A binder to this site on the VRR-NUC domain-containing protein from Caudoviricetes faces a mixed chemical problem. Nonpolar helix side chains lie among charged groups, beside a strand and a glycine-containing tail, so covering the greasy surface also means accommodating polar atoms that would otherwise bond to water.

Target sequence: MLEASIEKYLIGVVKKYQGISLKLVPFGLKGIPDRLIVLPGPRIIFCELKRPEGGRYSPHQIEWRRRLTALGCEWAGVKTKAEVDALIGGTPNEQ

Starting nanobody: QVQLQESGGGLVQPGGSLRLSCAASGTTLSDYTVGWYRQAPGKERELVASINVIGIKFYAESVEGRFTISRDNVKNTLYLQMNSLKPEDTAMYYCRDFNTDSWGQGTQVTVSS

Computed backbone of the complex, before any changes:
Amino acid sequence: MLEASIEKYLIGVVKKYQGISLKLVPFGLKGIPDRLIVLPGPRIIFCELKRPEGGRYSPHQIEWRRRLTALGCEWAGVKTKAEVDALIGGTPNEQ
Amino acid sequence: QVQLQESGGGLVQPGGSLRLSCAASGTTLSDYTVGWYRQAPGKERELVASINVIGIKFYAESVEGRFTISRDNVKNTLYLQMNSLKPEDTAMYYCRDFNTDSWGQGTQVTVSS
């Protein structure tokens, strides 16, 4: 499964749960998480989309994970649609 | 350093029950999405159940209604209650938080008559 397919799925699931998914594209910074997810609550997640062939995070990604985690932020890595559902989705509110 | 230690596996007959435990150190399990994965011989590792930071649970379709995930924040321990076990549930089971890409040794569950 392609990373772009998982990213499209993530954007859709986040929207389904009334959230916003923002792509992070900083100049001069390496290893910044791929997306910032904002959900009602509030809930804010720095989300890294993992490529199937990659396996491990780069040293820059690990450093950003460590820094964001130390600040109390939620950081999560996902590479499957099931993991996206597990991270973002769940039992809907009573409709 | 984060360490997750799985236990509670074993050999059971079809229809039986087991409770898996995952003891955590170096992290607080309530801070992250955490879950159980399994890997059967010849298959890819799959997410079975999880609980996210706001307490919403996820279950794979194949286990929904039979497995229950829970978290004890005082003991910093994740559990998987597995009921109505089937031969298809035979696998090595792993716990993982979404803040890491490391895997422990896992705990073996074997369902056989």

All structures and binding outcomes here are computed, not measured. Numbering runs sequentially along each chain, and residues belong to the binder unless marked as the target's. Each round modifies the incumbent, the best design so far.

At the start, F98 in CDR3 pairs its backbone with target G77 and rests against target V78, E83, A86 and L87. R96 and framework Y37 bond to target E83, while CDR2 lies near the end of that helix.

## Round 1

K57->Y/D101->W is predicted to be a strongly affinity-reducing change. Position 57 in CDR2 has no steady partner before or after. In CDR3, tryptophan keeps the aspartate's packing against target Y57, adds a hydrogen bond to it and reaches target G77, V78 and K79. However, the pose shifts and N99 loses its bond to the target W75 backbone, suggesting that the large ring displaces the loop.

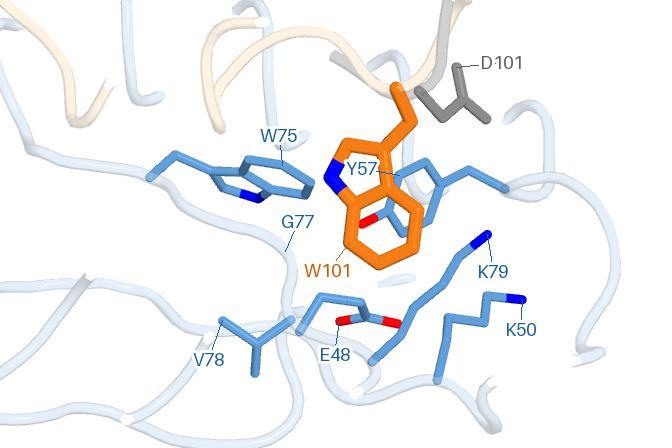
D101->W near target Y57, G77, V78 and K79, with the old side chain gray, the new one orange and target residues blue. These views use one predicted model apiece and draw its polar contacts as dashes; the text goes by what most predictions agree on, which may be fewer bonds.

## Round 2

N52->S/D101->W is likely a major setback, and no reliable complex emerges. Serine may be too short to keep the CDR2 hydrogen bond from N52 to the target L87 backbone, though the recurring tryptophan is equally suspect.

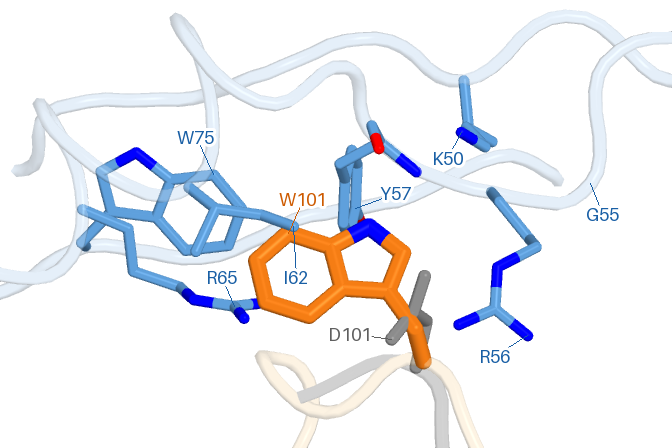
D101->W, laid onto the earlier pose, near target Y57, I62 and R65.

## Round 3

With Y32->E/V53->N, predicted binding suffers badly. Y32 in CDR1 grazes target T69 and W75, and V53 in CDR2 lies against target R43 and E74. The variant has no dependable placement, so contacts cannot explain the loss.

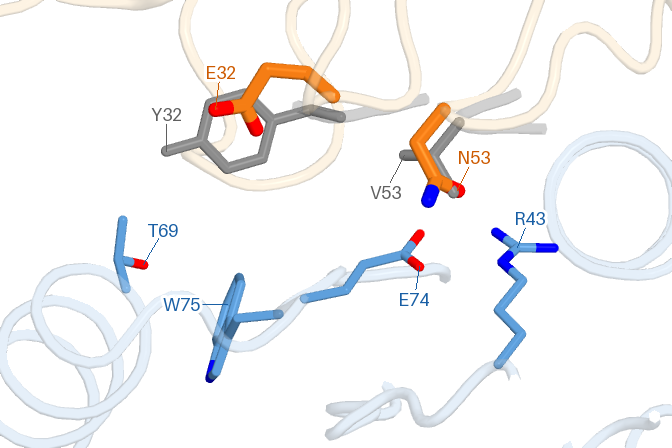
Y32->E/V53->N, laid onto the earlier pose, near target R43, T69, E74 and W75.

## Round 4

Y32->N/F98->H is an affinity-reducing change in the model. N32 has no steady partner, and H98 retains only the contact with target E83. The binder shifts, and Y37 loses that glutamate. A smaller, more polar ring probably suits target V78, A86 and L87 poorly.

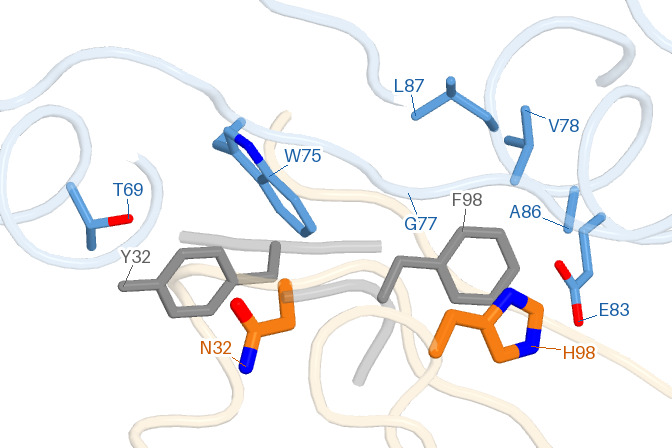
Y32->N/F98->H with target W75, V78, E83 and L87.

## Round 5

T33->I/N52->D is expected to be a large setback, with no trustworthy pose. In the incumbent, T33 in CDR1 touches target L87 and N52 bonds to its backbone. Aspartate cannot donate a hydrogen bond as asparagine does, although the bulkier isoleucine may also contribute.

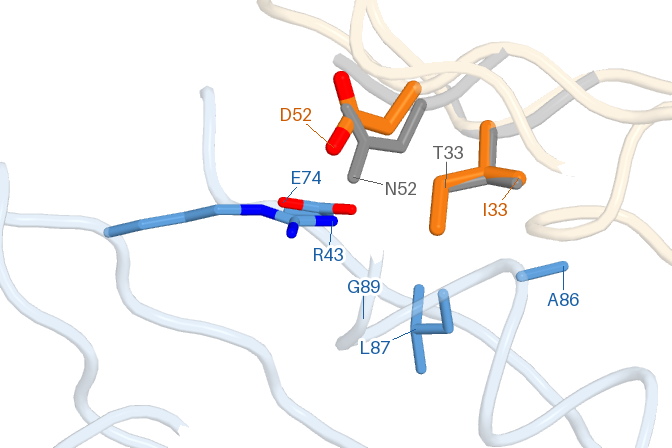
T33->I/N52->D, laid onto the earlier pose, near target A86, L87 and G89.

## Round 6

With R96->L/T100->I, computed binding suffers. Position 100 only brushes target R65 either way. Leucine gives up the salt bridge to target E83, a plausible cause, and nearby N99 loses its hydrogen bonds to target T69 and W75.

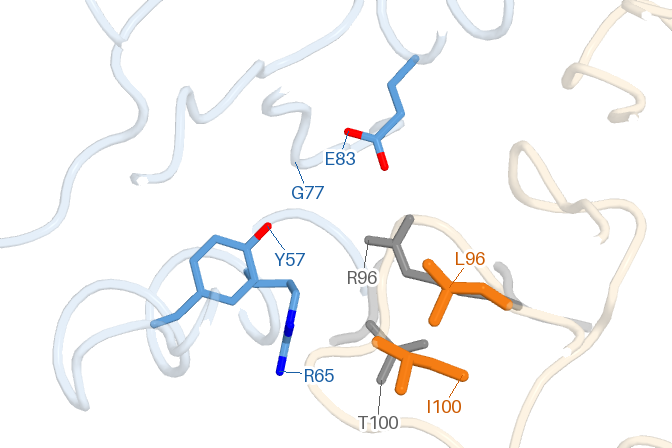
R96->L/T100->I with target R65, G77 and E83.

## Round 7

Y32->N/N99->D sharply reduces predicted affinity and leaves the pose uncertain. Y32 makes only glancing contacts, whereas N99 bonds to target R65, T69 and the W75 backbone. Exchanging its amide for a carboxylate removes a donor that this network may need.

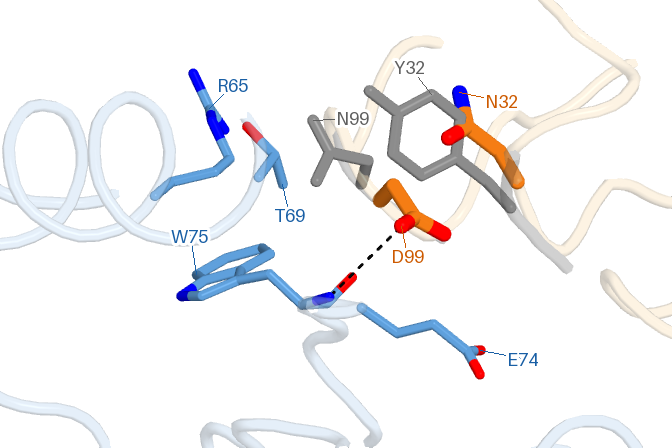
Y32->N/N99->D with target R65, T69, E74 and W75.

## Round 8

D31->S/I56->R is likely an improvement, and the variant becomes the incumbent. In CDR2, I56 touches target G90, while the longer arginine lies along target G89 and P92. In CDR1, serine removes a negative charge from the fringe of target E74. Better coverage of the tail or reduced repulsion could each account for the gain.

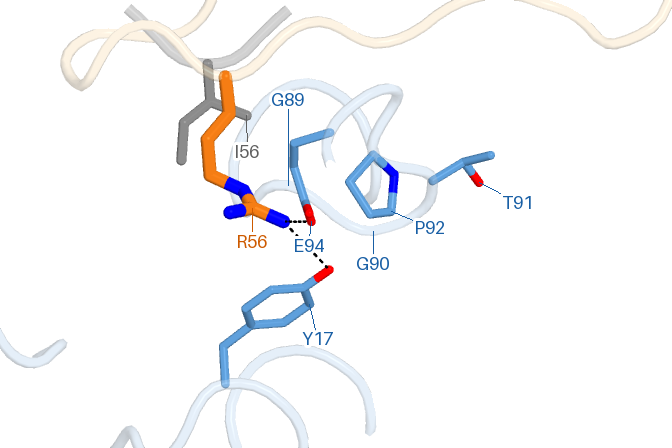
I56->R beside target G89, G90, T91 and P92.

## Round 9

With V53->L/D101->Q, modelled binding suffers severely. Position 53 moves from target E74 to target R43. Glutamine stays against target Y57 but lacks the salt bridge that D101 now makes with target R65. Extra bulk at 53 may be unwelcome, but the two effects cannot be separated, and a new bond from K57 to target N93 does not compensate.

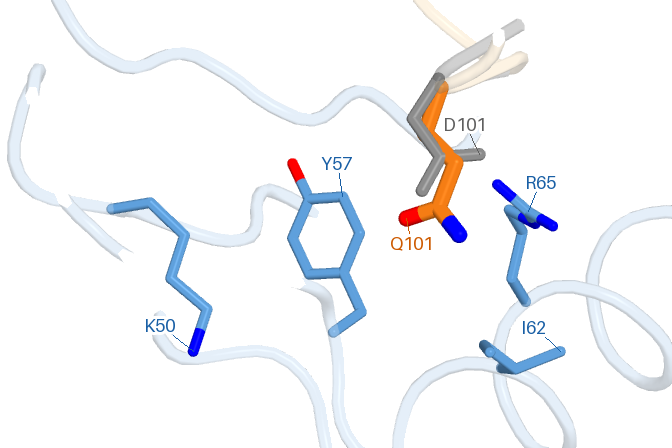
D101->Q near target Y57, I62 and R65.

## Round 10

T33->I/R96->S is computed to be strongly affinity-reducing. Isoleucine touches target A86 as well as L87, but serine loses the salt bridge to target E83. The pose shifts and F98 loses its backbone pairing with target G77, suggesting that R96 helps hold CDR3 in register.

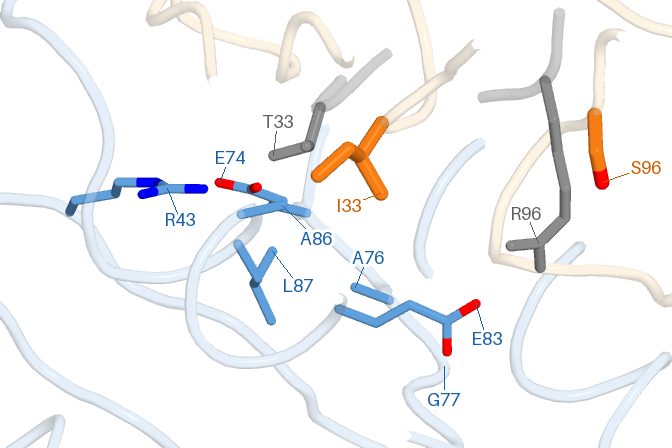
T33->I/R96->S with target G77, E83, A86 and L87.

## Round 11

S50->Y/K57->R is likely a severe setback, yielding no reliable pose. S50 skims target A86, and K57 skims target T91 and N93. Arginine conserves the charge, so crowding of the helix by tyrosine is the readier, though unproven, explanation.

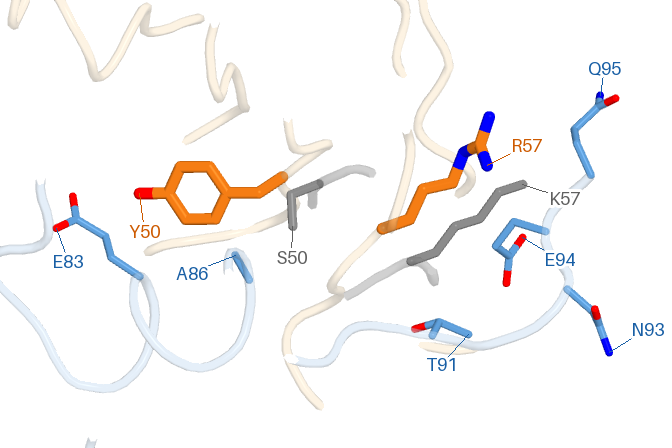
S50->Y/K57->R with target A86, T91 and N93.

## Round 12

With V53->I/R96->H, predicted binding suffers. Isoleucine trades target E74 for target R43, as leucine does. Histidine, shorter than arginine and mostly neutral, loses target E83, and F98 again parts from target G77. New contacts from N99 to target C73, E74 and W75 do not make up the difference.

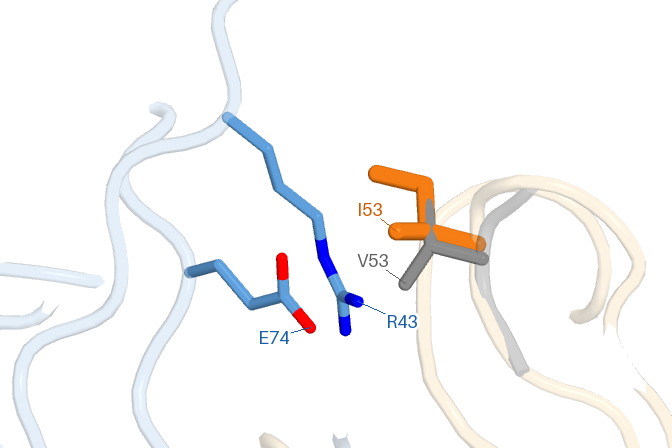
V53->I beside target R43 and E74.

## Round 13

F58->K/D101->L is modelled as roughly affinity-neutral, so the incumbent stays. In CDR2, lysine keeps target D85 and exchanges target A82 and A86 for G90. Leucine gives up the salt bridge but nestles among target Y57, I62, R65 and W75. Nonpolar packing may substitute for charge here, or the replacements may offset each other.

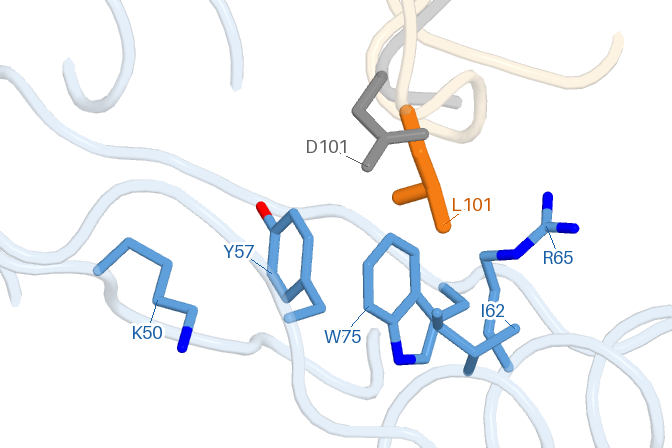
D101->L among target Y57, I62, R65 and W75.

## Round 14

S50->E/F98->I is expected to be a major setback, with no credible placement. Isoleucine may fail to cover the patch that F98 spans, from target A76 to L87. Glutamate also puts a charge where serine skims nonpolar target A86.

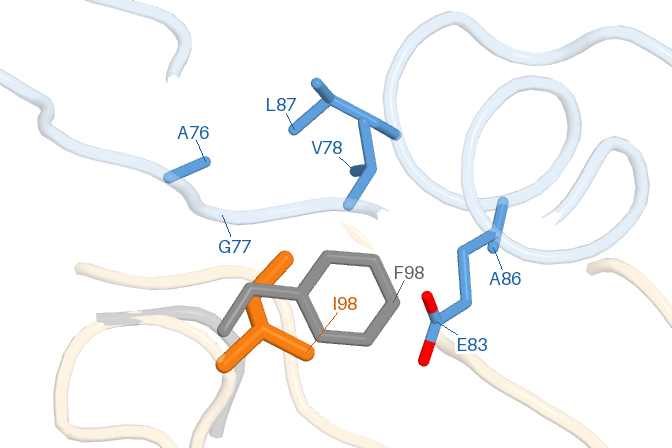
F98->I, laid onto the earlier pose, near target A76, V78, E83 and L87.

## Round 15

With Y32->N/K57->I, predicted binding improves, and both replacements are carried forward. N32 only grazes target W75. Where lysine brushes the tail, I57 pairs backbones with target T91 and rests against target N93, perhaps because beta-branching favors an extended chain. R96 also gains a bond to the target G77 backbone. The tolerance of N32 here points toward F98->H and N99->D as the liabilities in rounds 4 and 7.

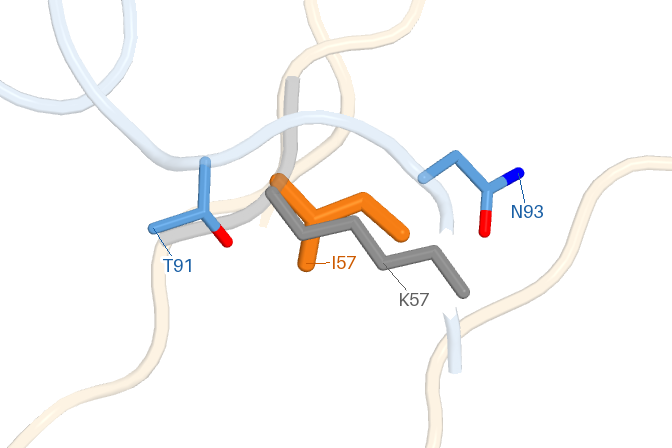
K57->I beside target T91 and N93.

## Round 16

V53->S/F58->L is predicted to be affinity-enhancing and gives the new incumbent. Valine merely touches target E74, whereas the small hydroxyl of serine bonds to both target R43 and E74. Leucine keeps target D85 and A86 and trades target A82 for G90, while I54 gains contact with target R43. Either replacement may help CDR2 settle.

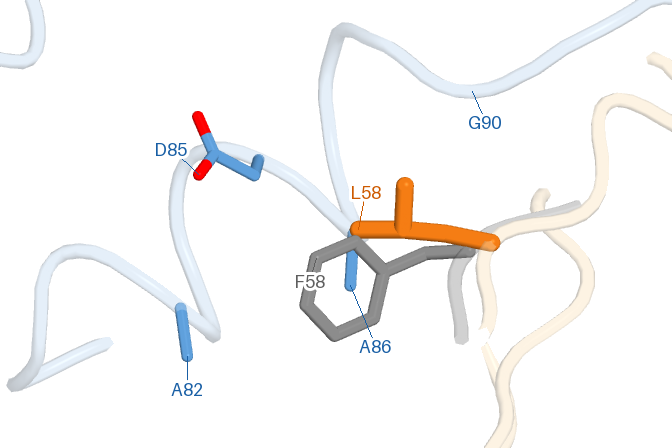
F58->L with target A82, D85, A86 and G90.

## Round 17

I57->S/F98->Y is likely a large setback. Serine preserves the backbone pairing with target T91 and adds a bond to target N93. Tyrosine loses target G77, V78, A86 and L87, which suggests that its hydroxyl fits poorly in this largely nonpolar patch.

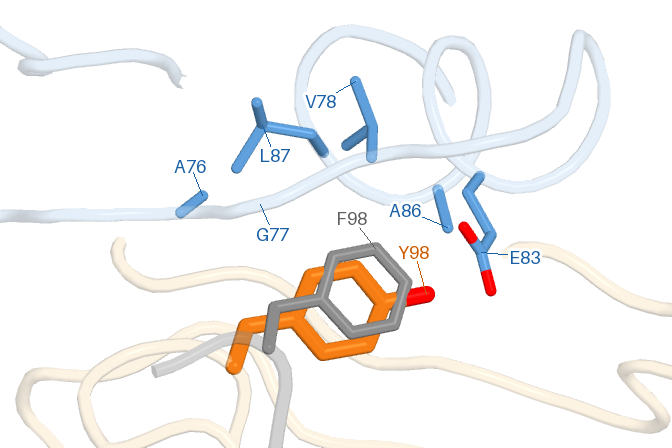
F98->Y with target G77, V78, E83, A86 and L87.

## Round 18

With G55->R/R56->P, computed binding suffers greatly. G55 pairs backbones with target N93, whereas arginine there sits near the like charge of target R43. Proline, lacking both a long side chain and a backbone NH, loses the hold of R56 on target G89 through P92. S53 and I57 also lose hydrogen bonds, consistent with a disrupted CDR2.

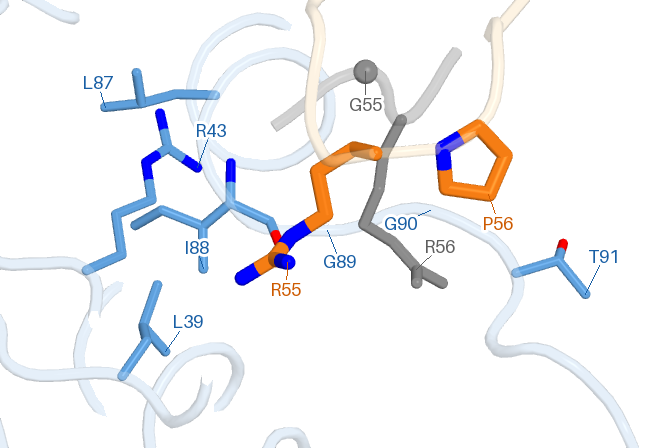
G55->R/R56->P with target R43, G89, G90 and T91.

## Round 19

I54->V/I57->N is predicted to be about affinity-neutral and is not retained. Valine still touches target R43, and asparagine keeps the backbone pairing with target T91, though another bond to that residue disappears. A main-chain interaction can plausibly tolerate different side chains, so beta-branching appears dispensable.

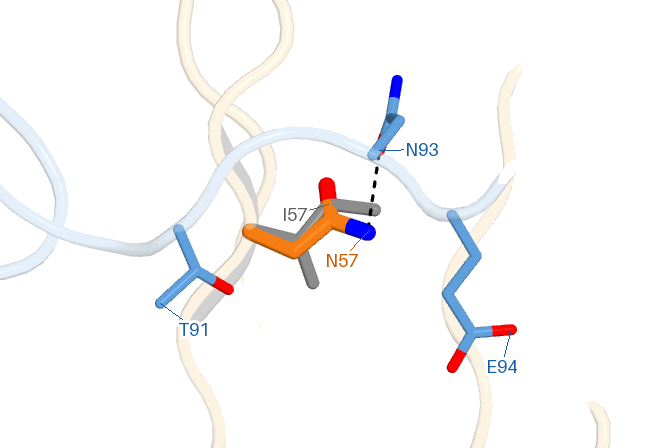
I57->N near target T91, N93 and E94.

## What the target asks of a binder

The best design comes from round 16. It carries D31->S/Y32->N/V53->S/I56->R/K57->I/F58->L and is predicted to bind far better than the start, with a confidently modelled interface.

Final sequence: QVQLQESGGGLVQPGGSLRLSCAASGTTLSSNTVGWYRQAPGKERELVASINSIGRILYAESVEGRFTISRDNVKNTLYLQMNSLKPEDTAMYYCRDFNTDSWGQGTQVTVSS

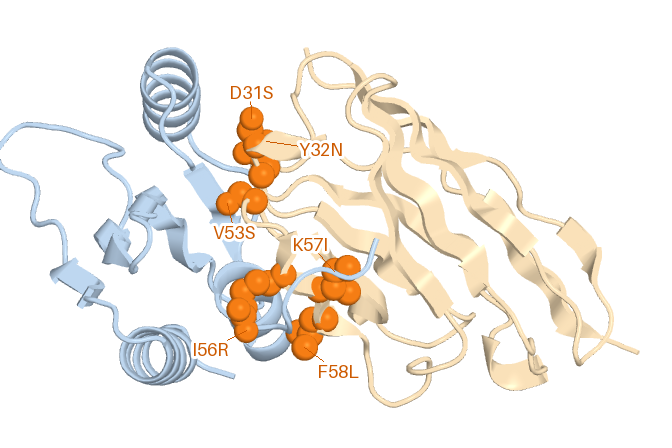
The final complex, with the target pale blue, the binder pale orange and side chains that differ from the start as orange spheres.

The predictions favor a conserved CDR3 core: phenylalanine at 98 on the nonpolar patch between strand and helix, arginine at 96 against target E83, and an amide at 99 for target T69 and W75. Around it, they favor keeping T33, Y37, N52 and a small residue at 50.

In CDR2, they favor a small hydroxyl at 53 between target R43 and E74, and glycine at 55 with arginine at 56 along the tail. Position 57 should permit backbone pairing with target T91, as isoleucine and asparagine do. Leucine suits 58, and positions 54, 58 and 101 show some latitude.

They disfavor replacing F98 or R96, acids at 52 or 99, larger side chains at 50 or 53, tryptophan at 101, and arginine at 55 with proline at 56. Because every replacement is tested with a partner, these single-position preferences remain inferences.